Tuning a minibinder against a streptococcal recombinase domain

The target is a recombinase zinc beta ribbon domain-containing protein from Streptococcus.

Target sequence: MQNEDNPFTTKVFCAECGSAFGRKNWTTSRGKRKVWQCNNRYKVKGQIGCQNNHIDEGTLEKAVMMAVKLLSENMDLLHGKWNKILEENQLLEKHYSVLLAELINKECWEYDSFEMCQVLDSILISEDGQITVRFLEGTEVDL

Starting binder, 75 residues: MPVERYPVPRIRKVKVDGDYVRFIVDIYIYRRGGGKPYARIRRSVRVRASDPEKLEEAEEYLRELVRRVLERLRR

Co-folded model of the target and the binder:
């Protein structure tokens, strides 16, 4: 496994129980699928613990790119003194704000795992299908 | 041209503890035709309750955000 290139490693969490999602390789008749599943679903023998659904890795990739696109479409509303307030108090958040702005200002919207490693904080998966993308800069996008 | 997606801000102040005030800005994104929000963008910042200059800066940001939304909708 090439964990250095996977931005989702250690970053996908369950909204229902708070546990992390783990990456699985499922074998199907059409090949292998990379899916993410709550670590608490089958933790106790004979019980189904967390009821949250699995999610394909491709869906996580699309969610992150949609979040970036939504931020780009609304940057004129989001910029300004807010970033200045953050910068005065938070050196790491200032750094991540610059990295996120650079990504948002690109005109290429293809998924790139290296770029996502630089800006993604976490992804939260709800049982009802809502996906929340949190950036290291502190902004959250619910999809 | 009609806006295909349009933002609606919702601004909240939430006291986090005795030392801080949390400002939360939600921007709900709707598609043409209305209905439930398609997405939500959330930002938040904590400001020391004892820092009136930062509190005023956060308040002014919120007022400017509303103005920017209204200007976007006029276009």

All structures and outcomes here are computed rather than measured, with each mutation's effect inferred from a predicted complex.

Q: Consider a variant with F23L, I27V and R40I. Does it raise, lower or preserve predicted binding?

A: It lowers it sharply. In the parent, binder F23 grazes target W82 and binder I27 rests on target L78, both from strand 2. On strand 3, R40 forms a backbone hydrogen bond and a salt bridge with target D142. Isoleucine cannot make that bridge, and the other mutations shrink hydrophobic side chains. Any of these could matter, but the variant has no reliable pose to inspect.

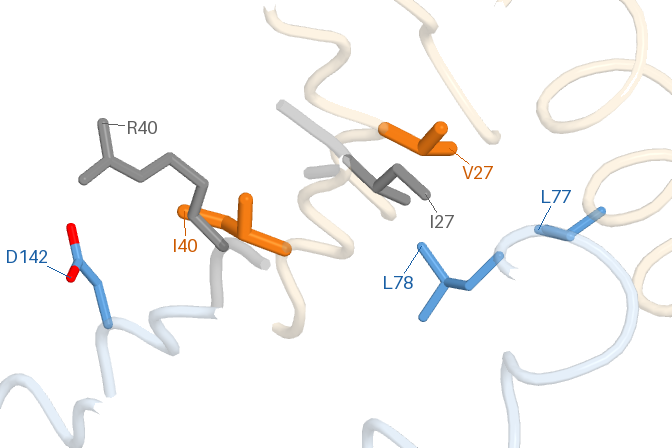
R40I and I27V laid onto the parent's pose near target L77, L78 and D142, with old side chains gray, new ones orange and target residues blue. The close-ups each come from a single predicted structure, whose polar contacts are dashed; only those that persist from model to model count as bonds in the text.

Q: Are I41D, Y61W and R72K a good idea or a bad idea for binding?

A: A bad idea, with a steep predicted drop. The parent's I41, on strand 3, nestles among target L70, L71, N74, L78 and V141. Its helix places Y61 against target L78 and W82, and R72 against target E73, N74, D76 and L77. Aspartate in the mostly oily site of I41 is a likely culprit, though the model finds no dependable pose and the mutations are not separated.

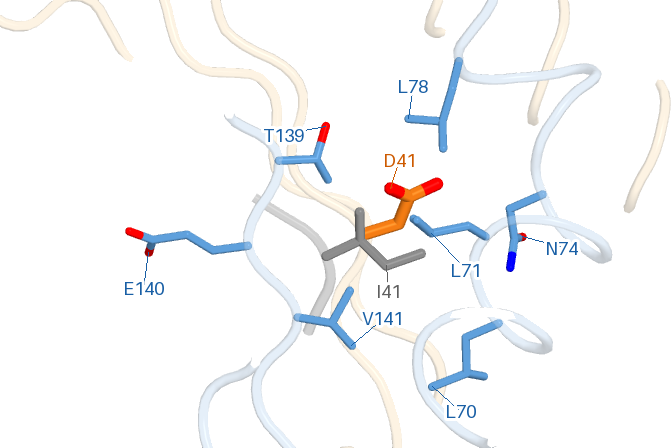
I41D laid onto the parent's pose among target L70, L71, N74, L78 and V141.

Q: Do Y38F, R43F and E56R make the binder stickier?

A: Yes, it is predicted to be stickier. On strand 3, binder R43 gives up a salt bridge to target E137 and a hydrogen bond to the L78 backbone, and F43 lies against target L78, K81 and T139. A ring plausibly suits those nonpolar surfaces. Binder F38 only skims the target, where Y38 leaned on L70, and position 56 makes no lasting contact. The pose also shifts, bringing binder Y61 onto target G80, so credit is hard to assign. This variant becomes the parent.

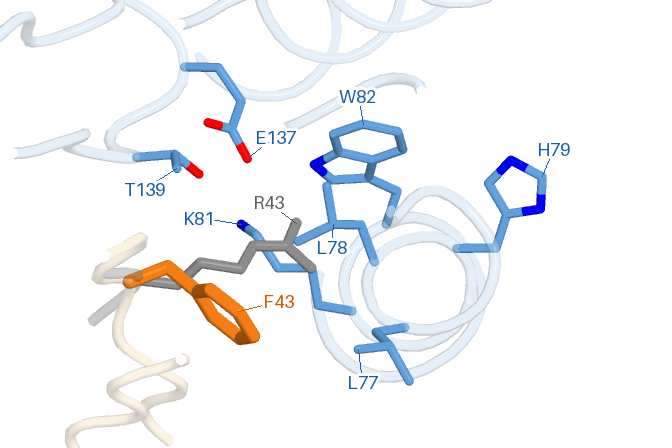
R43F with target L78, K81, W82, E137 and T139.

Q: Do K54P and E57Y leave binding intact?

A: No, they impair predicted binding. Binder K54 lies against target E87, a contact proline loses, while position 57 stays clear of the target with either residue. Both sit in the binder's helix, which proline may also distort. The parent stays.

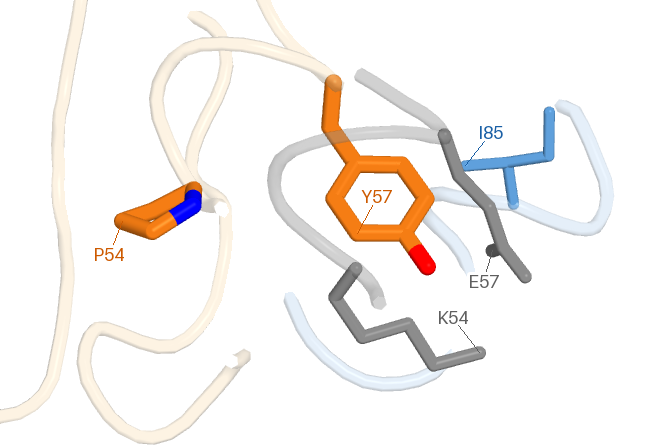
K54P and E57Y near target I85, with the parent laid onto the variant's pose.

Q: Consider K36R, L65A and V69A. Does predicted binding rise, fall or hold?

A: It holds. The binder's helix residues L65 and V69 both touch target L77. A65 still reaches it, A69 does not, and binder Y61 gains a hydrogen bond to the target D76 backbone. Loop position 36 remains off the interface. Full bulk at 65 and 69 seems dispensable, but the parent is kept.

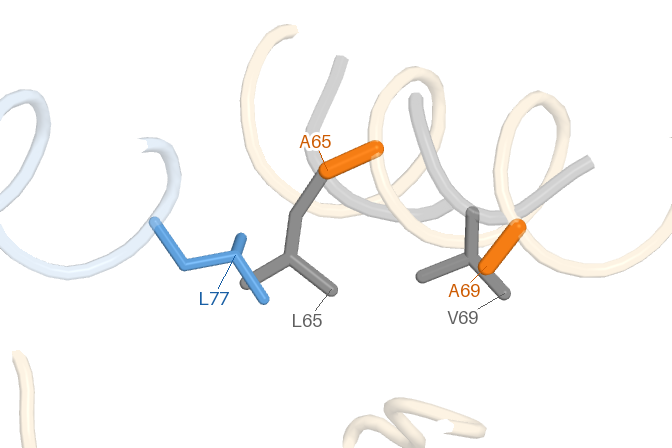
L65A and V69A beside target L77.

Q: What about I27F, A39F and R68M: good idea or bad?

A: Bad, as modelled binding falls a long way. In the parent, I27 sits on target L77, A39 brushes target L70, D142 and L143, and R68 has no stable partner. Two large rings on neighbouring strands may crowd the interface or the binder's core. With no credible pose for the variant, that remains a guess.

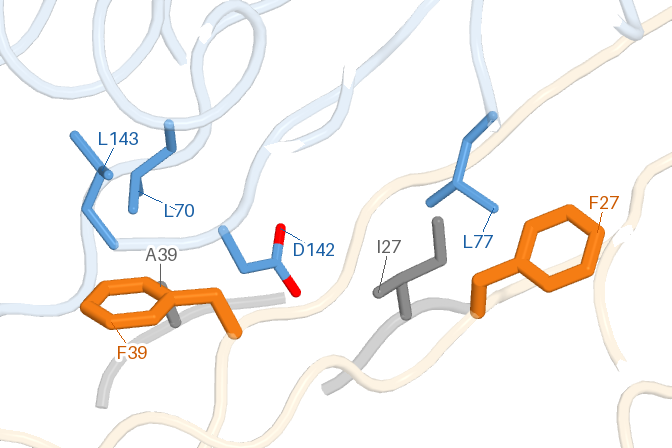
A39F and I27F with target L70, L77, D142 and L143.

Q: Do R5Q and V45F make the binder stickier?

A: No, it is predicted to be about equally sticky. Binder R5, on strand 1, forms a salt bridge with target E73 but sits near the positive target K69. Glutamine removes both attraction and repulsion and hydrogen bonds to target E73 and N74, perhaps an even trade. Binder F45 rests on target I85 just as valine does. Neither mutation is kept.

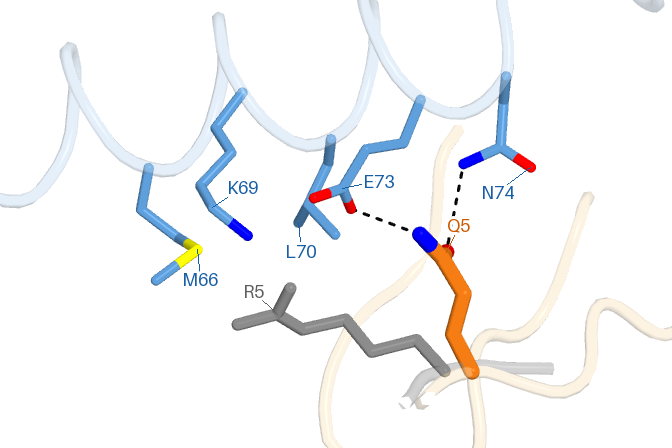
R5Q with target K69, E73 and N74.

Q: Does binding survive E57A and R68K?

A: Yes, and it is predicted to improve. Where binder R68 has no lasting contact, K68 hydrogen bonds to the target D76 backbone and lays its chain against L77. Binder position 57 shows no steady contact before or after, although alanine may stabilize the helix. Either mutation could contribute, and both pass into the new parent.

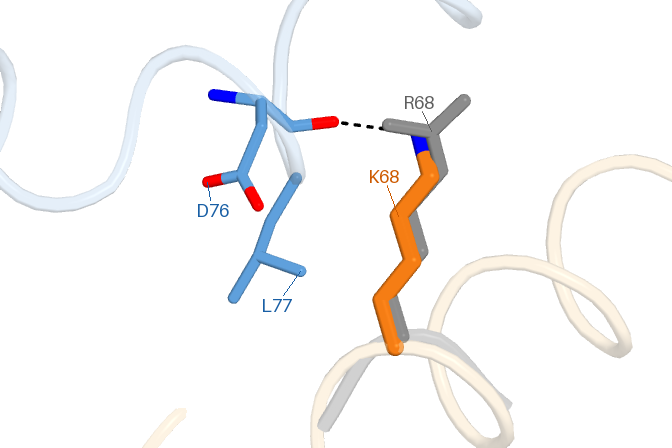
R68K beside target D76 and L77.

Q: Consider R42Q, L65N and R72S. What happens to predicted binding?

A: It drops heavily, and the model cannot place the binder with confidence. In the parent, R42 pairs backbone to backbone with target E140, L65 touches target L77, and R72 engages target N74, D76 and L77. Glutamine could keep the backbone bond. Likelier costs are a polar asparagine beside L77 and a serine too short and uncharged to bridge to D76.

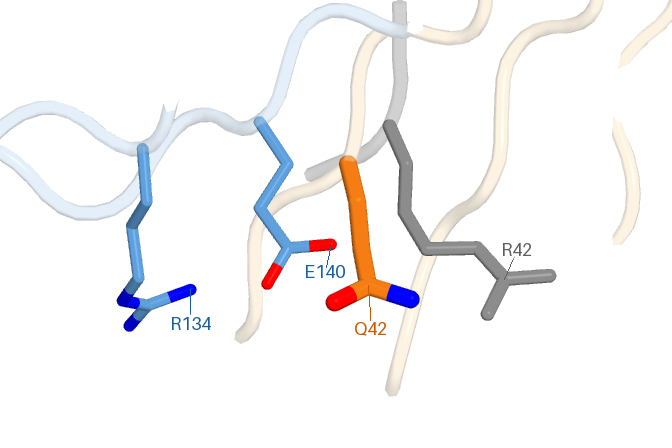
R42Q with target R134 and E140.

Q: Are K54P and K68R a good or bad idea?

A: A bad one, with a large predicted loss. Binder P54 gives up light contacts with target E87 and E88. R68 merely grazes target D76, losing lysine's hydrogen bond and its contact with L77, and binder Y61 loses its bond to the target L77 backbone. Both variants with proline at 54 fall behind, which suggests a strained helix, though the reversal at 68 may add to the cost.

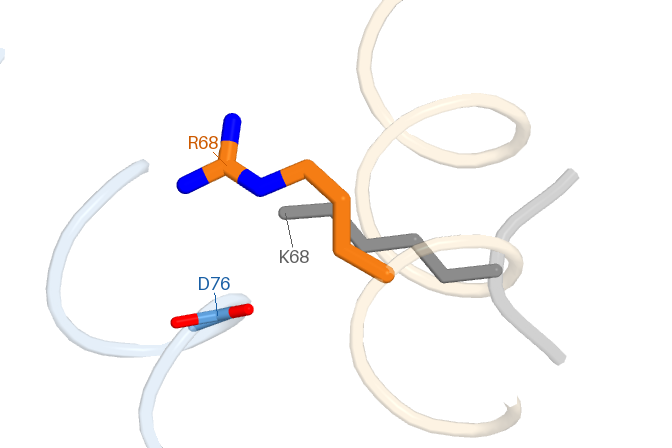
K68R near target D76, with the parent laid onto the variant's pose.

Q: Do V3A, V45Y and K54R make the binder stickier?

A: No, less sticky by prediction. Binder Y45 adds target K81 to the existing I85 contact, R54 hydrogen bonds to the backbone of target I85 and L86, and loop position 3 stays out of reach. Binder E64 gains a salt bridge to target K84, but binder D51 nears the like-charged target E87. That repulsion may count, yet the contacts do not clearly explain the loss.

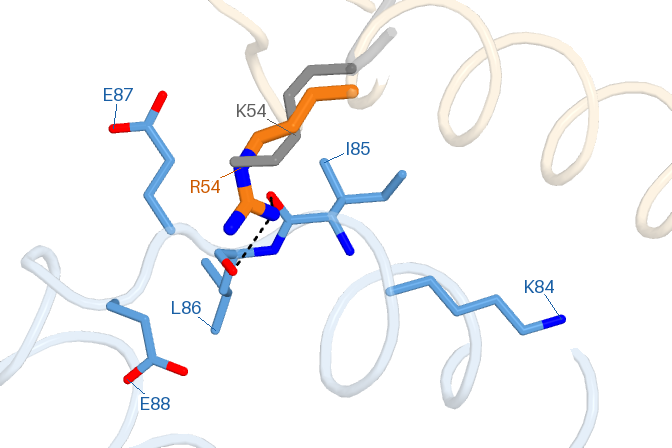
K54R alongside target K84 through E88.

Q: Do R48E, A58M and R72K leave binding intact?

A: No, predicted binding weakens. Binder R48, on strand 3, has a backbone hydrogen bond with target E88 that E48 lacks, perhaps because the two acids repel. Binder K72 keeps the salt bridge to target D76 but loses N74 and L77, suggesting that charge alone does not replace arginine. Binder M58 reaches target K84, and the pose moves, pulling binder Y61 off target K81. The parent is retained.

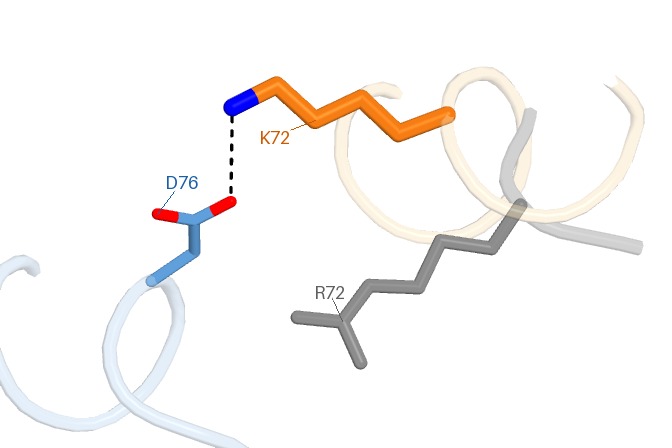
R72K near target D76, with the parent laid onto the variant's pose.

Q: Consider R5Q, Y61E and K68I. Is predicted binding raised, lowered or preserved?

A: Lowered. Binder Y61 hydrogen bonds to the target L77 backbone and covers G80, K81 and I85, whereas E61 hardly reaches G80. Binder I68 touches target D76 and L77 without a hydrogen bond, and Q5 bonds to target E73. Since R5Q is tolerated alongside V45F, the lost ring is the leading suspect.

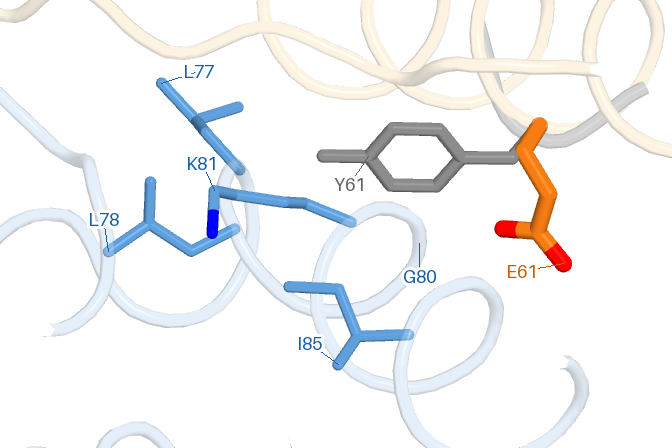
Y61E with target L77, L78, G80, K81 and I85.

Q: I29L and F43L: good idea or bad?

A: Bad, as predicted binding drops. Binder L29, on strand 2, settles onto target L70, while binder I41 loses that contact and F38 leaves target M66. Binder L43 keeps target L78 and T139 but misses K81. The smaller side chain may cover this patch less well, or position 29 may displace its neighbours.

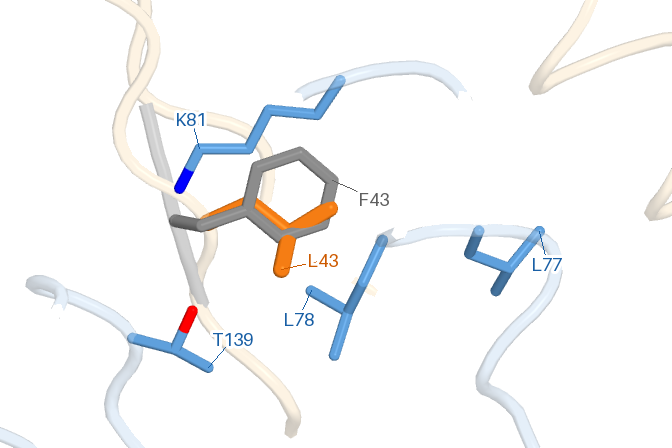
F43L with target L77, L78, K81 and T139.

Q: Do V69A, L70A and R75Q make the binder stickier?

A: Yes, stickier in the model. Binder A69 only brushes target L77, which valine rests against, and binder positions 70 and 75 make no regular contact before or after. The contacts do not explain the gain, which might come from the binder's own helix. All three mutations carry forward.

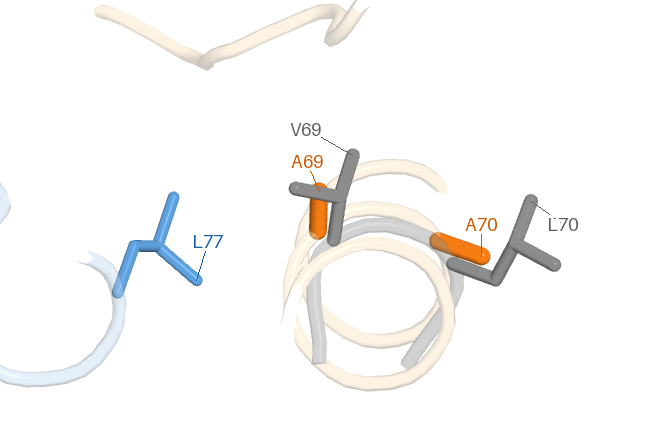
Binder V69A and L70A near target L77.

Q: Do F38L and K68N leave binding intact?

A: Yes, predicted binding is essentially untouched. Binder F38 lies on target M66 and L70, while L38 just skims target D142 and L143. Binder N68 keeps only faint contact with target D76 and L77. Neither the ring nor lysine's hydrogen bond appears essential in this parent, which stays in place.

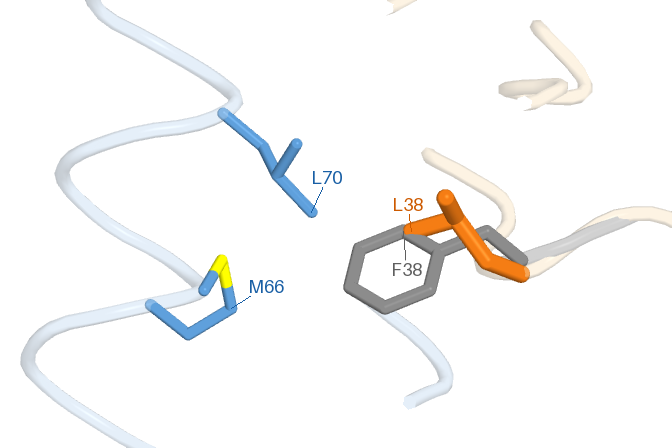
F38L with target M66 and L70.

The best design carries Y38F, R43F, E56R, E57A, R68K, V69A, L70A and R75Q. It has a confidently modelled interface and is predicted to bind far better than the start.

Final sequence: MPVERYPVPRIRKVKVDGDYVRFIVDIYIYRRGGGKPFARIRFSVRVRASDPEKLRAAEEYLRELVRKAAERLRQ

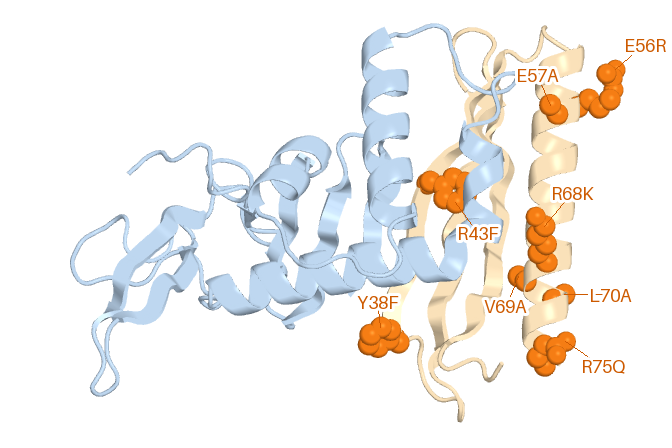
The final complex, with the target pale blue, the binder pale orange and side chains that differ from the start as orange spheres.

The predictions favor a binder strand whose backbone pairs with target E140 and D142, here through R42 and R40, with R40 adding a salt bridge. They favor a hydrophobic residue at binder 41 against target L70 and L71, and phenylalanine at 43 over target L78, K81 and T139. Binder P7, I27, L65 and K68 surround target L77, while Y61 bonds to its backbone and covers G80 and K81. Arginine at binder 72 suits target N74 and D76. Binder positions 5, 38, 65 and 68 tolerate some substitutions, and alanine suffices at 69.

The predictions disfavor variants with an acid at binder 41 or 61, proline at 54, added rings at 27 and 39, or replacements for R40 or R72. Every mutation comes with others, so these preferences are inferences, and extra contacts alone do not ensure better predicted binding.